The starting design is a helical minibinder of 91 residues, modelled against 3-methyl-2-oxobutanoate hydroxymethyltransferase from Flavobacteriaceae.

Target sequence: MKKLLFLFAFCLTTISFAQDYKKDLDDVIAASEGYIDIFYKGDTALAYTYIDKSLRKVGWRFNEEKKAYSGNRELPFEAVIDLSKRLKERPIPKDAQAIREVEVLEVNDKIAITKVTASWGIDYLNLVKKDGAWKIINIVWQSAPQWTYRPED

Starting binder: MSEKTSSLSPEERRARADRLYSPLLLEFGMGPGMDAADLKDFLKQHFGSVEDVTDADLDALKEVVMENGTPEEQEEFARALAEFRERRRRS

The binder's first helix lays Leu25, Leu26 and Met30 on a hydrophobic patch formed by the target's Leu75, Leu83, Leu87, Ile92 and Trp120. Polar contacts with the target's Arg61, Arg73, Arg86 and Arg90 surround this patch, while the binder's second helix meets the target from Asn63 to Lys66. Every structure and binding outcome here is a prediction, with no laboratory measurement behind it. Each mutant is made from, and compared with, the best design so far, called the baseline.

## Mutant 1: positions 21 and 29

Two mutations fall in the binder's first helix: tyrosine 21 to serine and glycine 29 to aspartate. The tyrosine hydrogen-bonds to the target's Arg86 and rests on Arg90; the glycine grazes Arg73. Predicted affinity decreases sharply, and no reliable pose emerges. Losing the ring's packing or bringing a charge near the hydrophobic patch could be responsible.

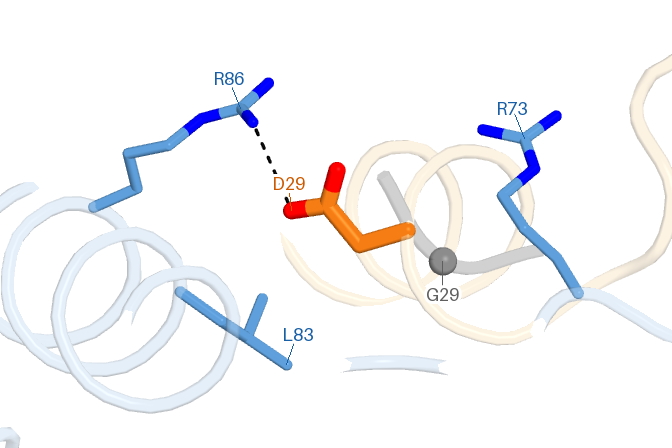
Glycine 29 to aspartate, with the old residue in gray, the new in orange, and the target's Arg73, Leu83 and Arg86 in blue. Each close-up shows one of several predicted models, with close polar atoms joined by dashes; the description keeps to bonds found in a majority of the models.

## Mutant 2: positions 37 and 73

Alanine 37, whose backbone hydrogen-bonds to the target's Asn63, changes to glutamine. Glutamate 73, which forms a salt bridge from the fourth helix to the target's Arg86, changes to arginine. The mutant comes out far behind in the prediction, its placement uncertain. Charge reversal is a plausible cause, since it would set arginine against arginine.

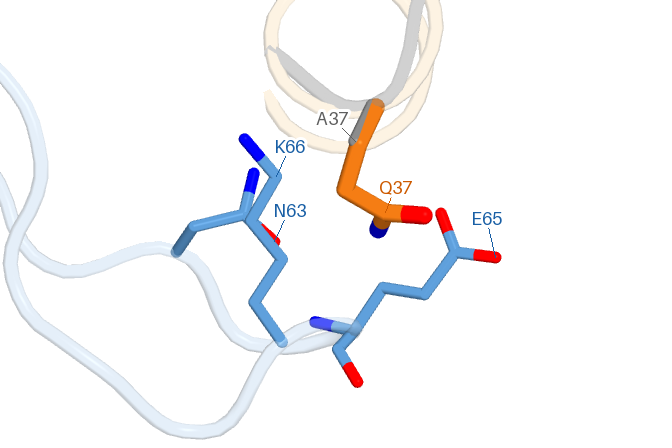
Alanine 37 to glutamine, overlaid on the baseline pose beside the target's Asn63, Glu65 and Lys66.

## Mutant 3: positions 32 and 64

Proline 32 to leucine alters a binder loop, and valine 64 to threonine the third helix. The original residues only brush the target's Arg73 and Arg90, respectively. Predicted binding is reduced, and the pose is unresolved. Such faint contacts do not explain the loss; the binder's own shape may be affected.

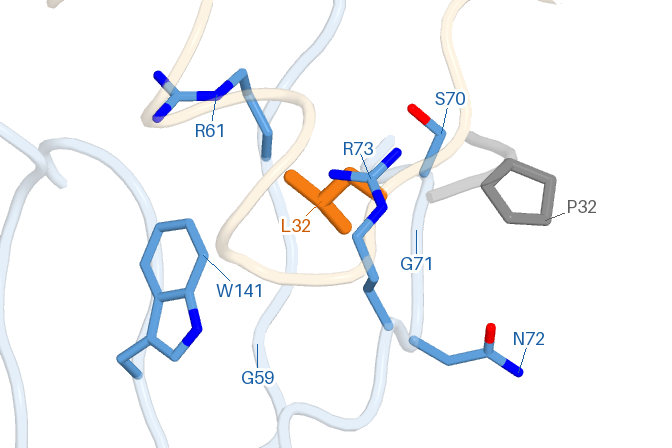
Proline 32 to leucine, overlaid on the baseline pose near the target's Ser70 to Arg73.

## Mutant 4: positions 37 and 40

The second helix takes alanine 37 to tyrosine and lysine 40 to arginine. The alanine's backbone bonds to the target's Asn63, and the lysine just reaches Glu65. The pair is predicted to impair binding. Tyr37 keeps the backbone bond and lies against the target's Asn63, Glu65 and Lys66, while Arg40 forms a salt bridge with Glu65. These gains do not account for the outcome, though the binder's Ser22 and Phe28 lose their packing against the target's Ile92 and Arg61.

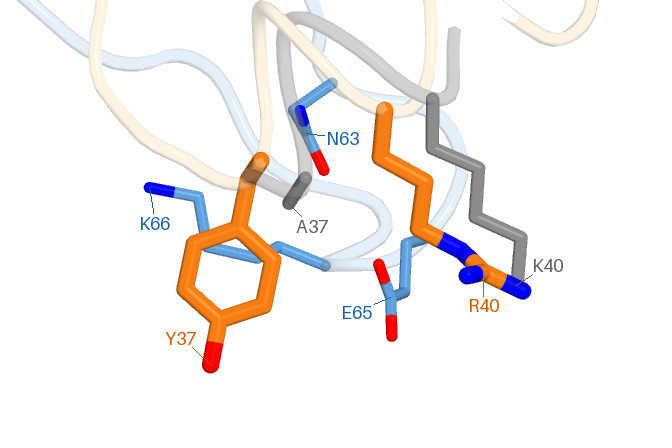
Alanine 37 to tyrosine and lysine 40 to arginine, with the target's Asn63, Glu65 and Lys66.

## Mutant 5: positions 23 and 26

Proline 23, resting on the target's Pro93, changes to asparagine. Leucine 26, nestled among the target's Leu87, Ile92 and Trp120, changes to valine. Predicted affinity decreases, without a dependable pose. Valine may be too short to span this surface, and asparagine offers a proline ring little nonpolar contact.

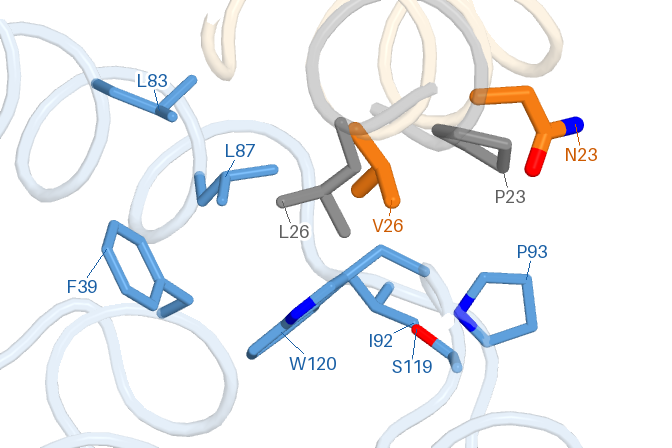
Leucine 26 to valine and proline 23 to asparagine, near the target's Leu87, Ile92, Pro93 and Trp120.

## Mutant 6: positions 26 and 73

Leucine 26 to glycine, on the hydrophobic patch, accompanies glutamate 73 to aspartate, opposite the target's Arg86. Predicted binding is greatly reduced, and the binder cannot be placed with confidence. Glycine removes the side chain and tends to loosen helices, while aspartate keeps the charge with less reach. Either could contribute.

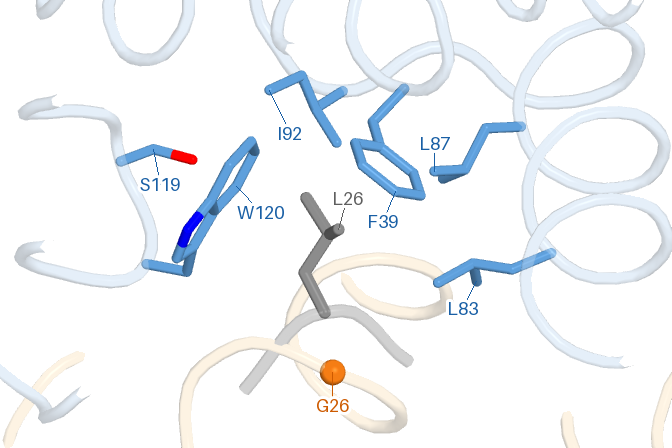
Leucine 26 to glycine, overlaid on the baseline pose among the target's Leu87, Ile92 and Trp120.

## Mutant 7: positions 29 and 30

At the end of the first helix, glycine 29 changes to asparagine and methionine 30 to lysine. The glycine skims the target's Arg73, and the methionine lies on Leu75 and Leu83. This mutant comes out behind in the prediction. Asn29 makes only glancing contact with those leucines, Lys30 lies instead against the target's Arg61 and Trp141, and the binder's Leu25 loses Leu83. Polar side chains probably cover this patch poorly.

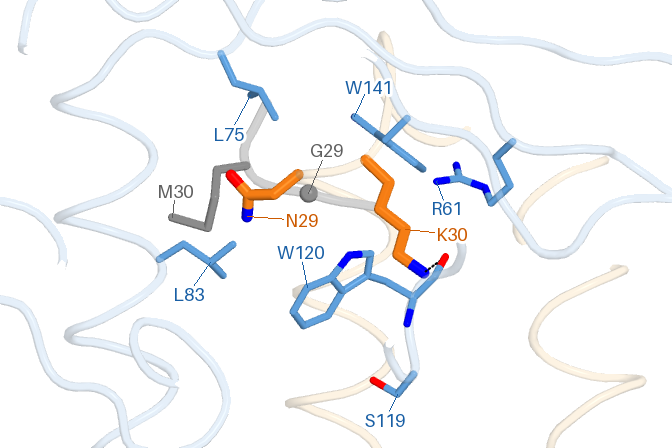
Methionine 30 to lysine and glycine 29 to asparagine, with the old binder overlaid on the new pose, near the target's Arg61, Leu75, Leu83 and Trp141.

## Mutant 8: positions 26 and 31

Leucine 26 to phenylalanine is paired with glycine 31 to tryptophan. The leucine sits on the hydrophobic patch, and the loop glycine lightly touches the target's Arg73. The mutations are predicted to impair binding and leave the pose in doubt. The rings may be too bulky, or the loop may need glycine's flexibility.

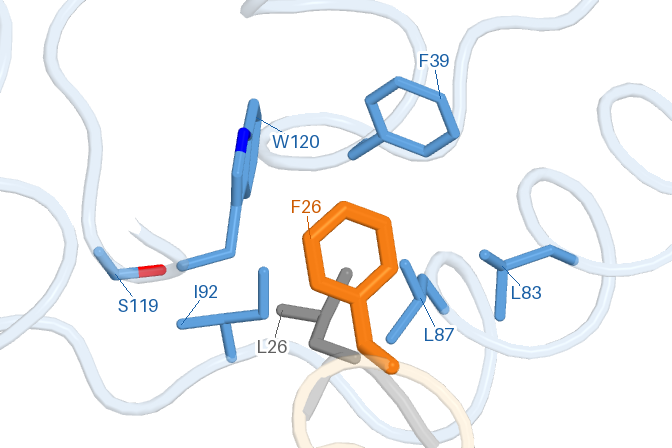
Leucine 26 to phenylalanine, among the target's Phe39, Leu83, Leu87, Ile92 and Trp120.

## Mutant 9: positions 26 and 27

The same leucine 26 changes to tyrosine, and glutamate 27 to serine. The glutamate lies along the target's Arg61 and hydrogen-bonds to it through the backbone. Predicted affinity decreases steeply, with no trustworthy pose. Both smaller and larger replacements have now fared worse than leucine, suggesting a close fit, although each came with a second mutation.

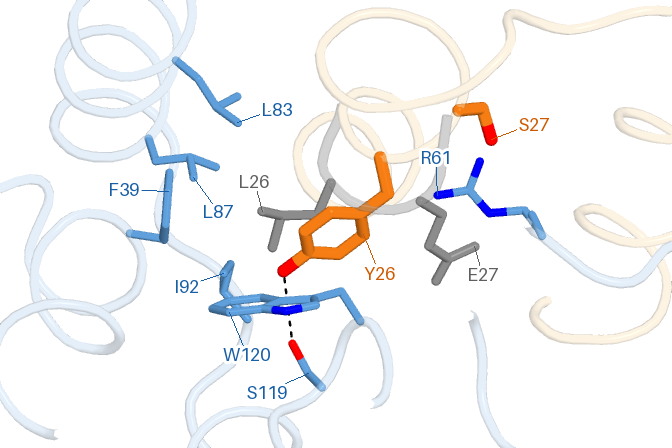
Leucine 26 to tyrosine and glutamate 27 to serine, near the target's Arg61, Leu87, Ile92 and Trp120.

## Mutant 10: positions 22 and 29

Serine 22 changes to alanine, and glycine 29 to valine. The serine hydrogen-bonds to the backbone of the target's Arg90 and touches Ile92; the glycine grazes Arg73. Predicted binding is greatly improved, and this mutant becomes the baseline.

Ala22 retains the contact with Ile92, and Val29 settles on the target's Leu83. Their neighbours adjust: Leu25 gains the target's Leu87, Leu26 trades Leu87 and Trp120 for Leu83, and Glu27 forms a salt bridge with the target's Arg61. Fuller nonpolar coverage and a steadier helix are likely reasons, but neither mutation can be credited alone.

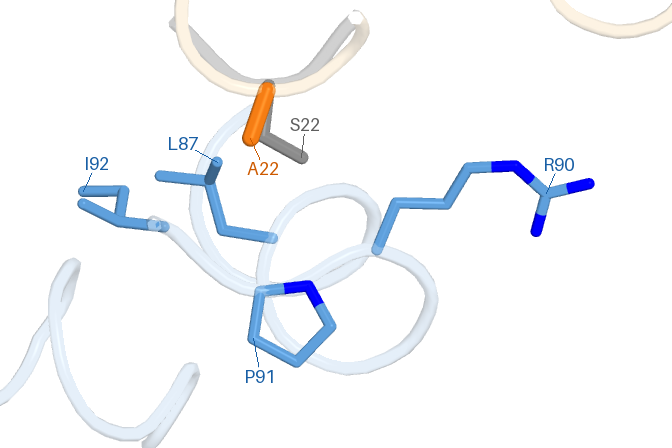
Serine 22 to alanine, with the target's Leu87, Arg90, Pro91 and Ile92.

## Mutant 11: positions 22 and 32

In the new baseline, alanine 22 touches the target's Ile92, and proline 32 rests on the target's Ser70 and Gly71. They change to glutamine and aspartate, respectively. The result falls far behind in the prediction. Gln22 spreads over the target's Arg90 to Ile92, and Asp32 hydrogen-bonds to the backbone of Gly71. However, the binder's Pro23, Leu25 and Leu26 each lose nonpolar contact, perhaps because the longer glutamine nudges the helix.

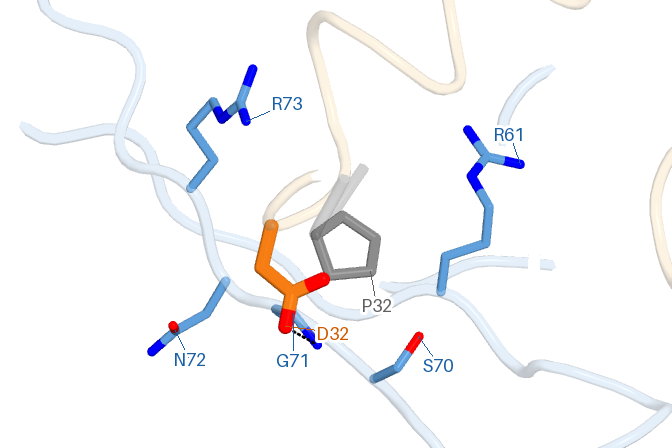
Proline 32 to aspartate, with the target's Arg61 and Ser70 to Arg73.

## Mutant 12: positions 22 and 30

Alanine 22, beside the target's Ile92, returns to serine, and methionine 30 changes to glutamine. The methionine now lies against the target's Leu83, Trp120 and Trp141, its backbone bonded to Asn72. Predicted affinity decreases markedly. Ser22 hydrogen-bonds to the backbone of the target's Pro91. Gln30 bonds to the target's Lys57 and keeps Trp141, but gives up Leu83 and Trp120. The new hydrogen bonds apparently do not repay the lost packing.

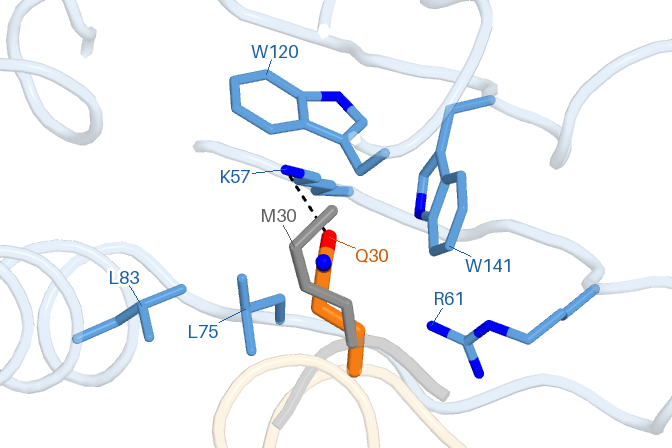
Methionine 30 to glutamine, near the target's Lys57, Leu83, Trp120 and Trp141.

## Mutant 13: positions 21 and 23

Tyrosine 21 to phenylalanine comes with proline 23 to leucine. The tyrosine bonds to the target's Arg86 and rests on Arg90, while the proline meets the target's Pro93. Predicted affinity increases, and both mutations join the baseline.

Phe21 stays on Arg90 without the hydrogen bond to Arg86, suggesting that the ring matters more than the hydroxyl. Leu23 still covers Pro93 and may suit a helix better than proline, which lacks a backbone amide hydrogen. Among other shifts, the binder's Met30 reaches the target's Phe39, and its Lys44 pairs with the target's Glu64. The two mutations' effects cannot be separated.

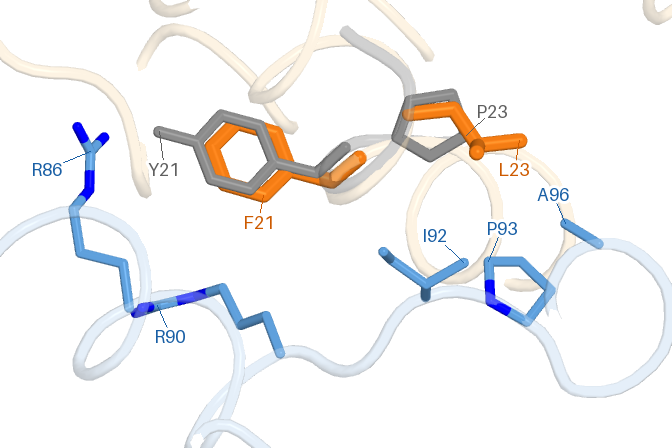
Tyrosine 21 to phenylalanine and proline 23 to leucine, near the target's Arg86, Arg90 and Pro93.

## Mutant 14: positions 30 and 60

Methionine 30, held among the target's Phe39, Leu83, Trp120 and Trp141, changes to aspartate. Alanine 60, a third-helix residue with no lasting target contact, changes to valine. The pair is predicted to impair binding severely, and no clear pose results. A carboxylate is costly to strip of water, making aspartate the likelier cause at this nonpolar site.

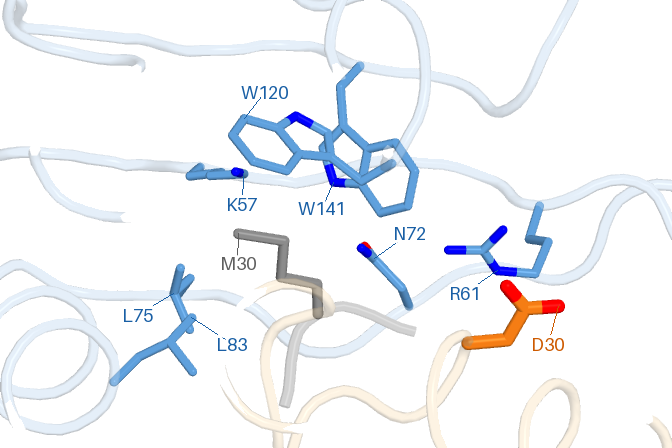
Methionine 30 to aspartate, overlaid on the baseline pose near the target's Lys57, Leu83, Trp120 and Trp141.

## Mutant 15: positions 22 and 27

Alanine 22 to serine, at the target's Ile92, is combined with glutamate 27 to glutamine, at the salt bridge with the target's Arg61. Predicted binding is reduced. Ser22 again bonds to the backbone of the target's Pro91, Gln27 holds Arg61 by a hydrogen bond, and the binder's Leu25 loses Leu87. Weaker electrostatic attraction and looser packing may both count.

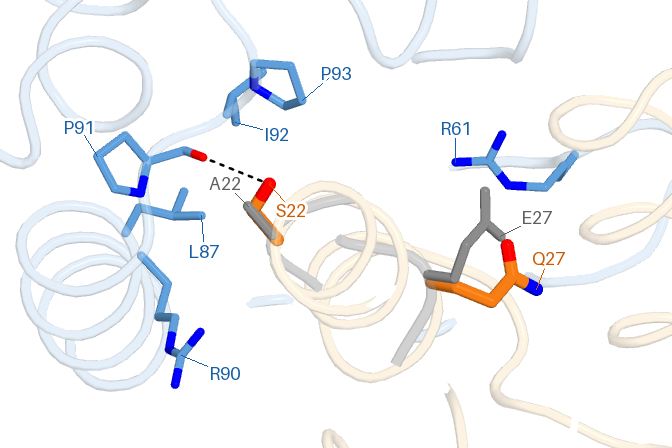
Alanine 22 to serine and glutamate 27 to glutamine, near the target's Arg61, Leu87, Pro91 and Ile92.

## Mutant 16: positions 73 and 87

The fourth helix takes glutamate 73 to lysine and arginine 87 to glutamine. The original residues form salt bridges with the target's Arg86 and Glu65, respectively. This mutant comes out far behind in the prediction and lacks a settled pose. Neither replacement can keep its bridge, and lysine would probably repel Arg86.

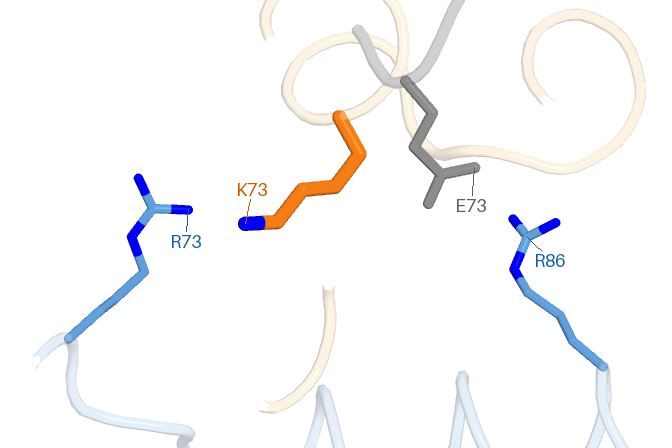
Glutamate 73 to lysine, with the target's Arg73 and Arg86.

## Mutant 17: positions 2 and 30

Serine 2, which makes no persistent target contact, changes to asparagine, while methionine 30 changes to aspartate in its largely aromatic site. Predicted affinity decreases greatly. The pose shifts: Asp30 pairs with the target's Lys57 and keeps Trp141 but leaves Phe39, Leu83 and Trp120, and the binder's Leu26 loses Ile92. Together with mutant 14, this points to aspartate as the cause, despite its salt bridge.

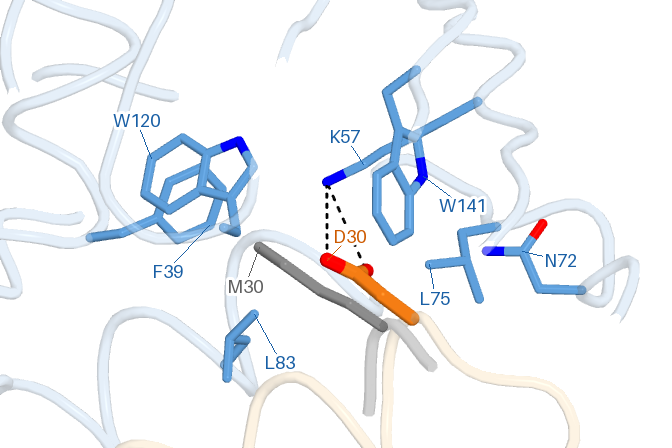
Methionine 30 to aspartate, near the target's Phe39, Lys57, Leu83, Trp120 and Trp141.

## What the target favors

The best design is mutant 13, far ahead of the start in the prediction. It carries tyrosine 21 to phenylalanine, serine 22 to alanine, proline 23 to leucine and glycine 29 to valine, and its interface is modelled with confidence.

Final binder: MSEKTSSLSPEERRARADRLFALLLLEFVMGPGMDAADLKDFLKQHFGSVEDVTDADLDALKEVVMENGTPEEQEEFARALAEFRERRRRS

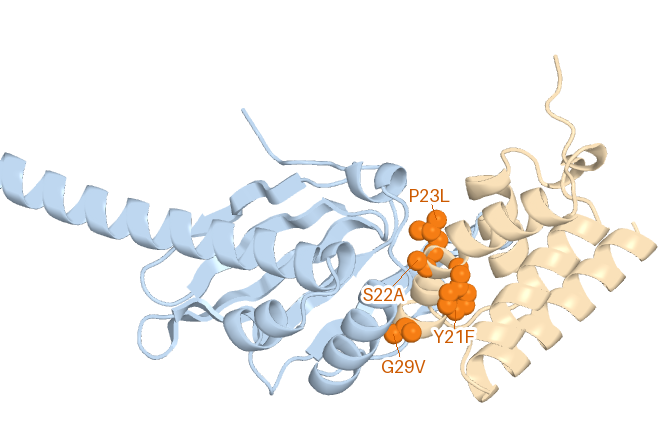
The final complex, with the target in pale blue, the binder in pale orange, and side chains that differ from the start as orange spheres.

The predictions favor a nonpolar face on the binder's first helix. It has an aromatic ring at 21 against the target's Arg90, a small alanine at 22 and leucine at 26 against Ile92, and leucine at 23 against Pro93. Leucine at 25 and valine at 29 cover the target's Leu83, and a flexible methionine at 30 reaches among Phe39, Trp120 and Trp141. Around this face, they favor complementary charges: binder glutamates at 27 and 73 for the target's Arg61 and Arg86, and arginine at 87 for the target's Glu65.

Because the mutations come in pairs, these preferences are inferences. They argue against polar or charged side chains at binder positions 22, 29 and 30, resizing leucine 26, placing a positive charge at 73, and trading hydrophobic packing for extra polar bonds.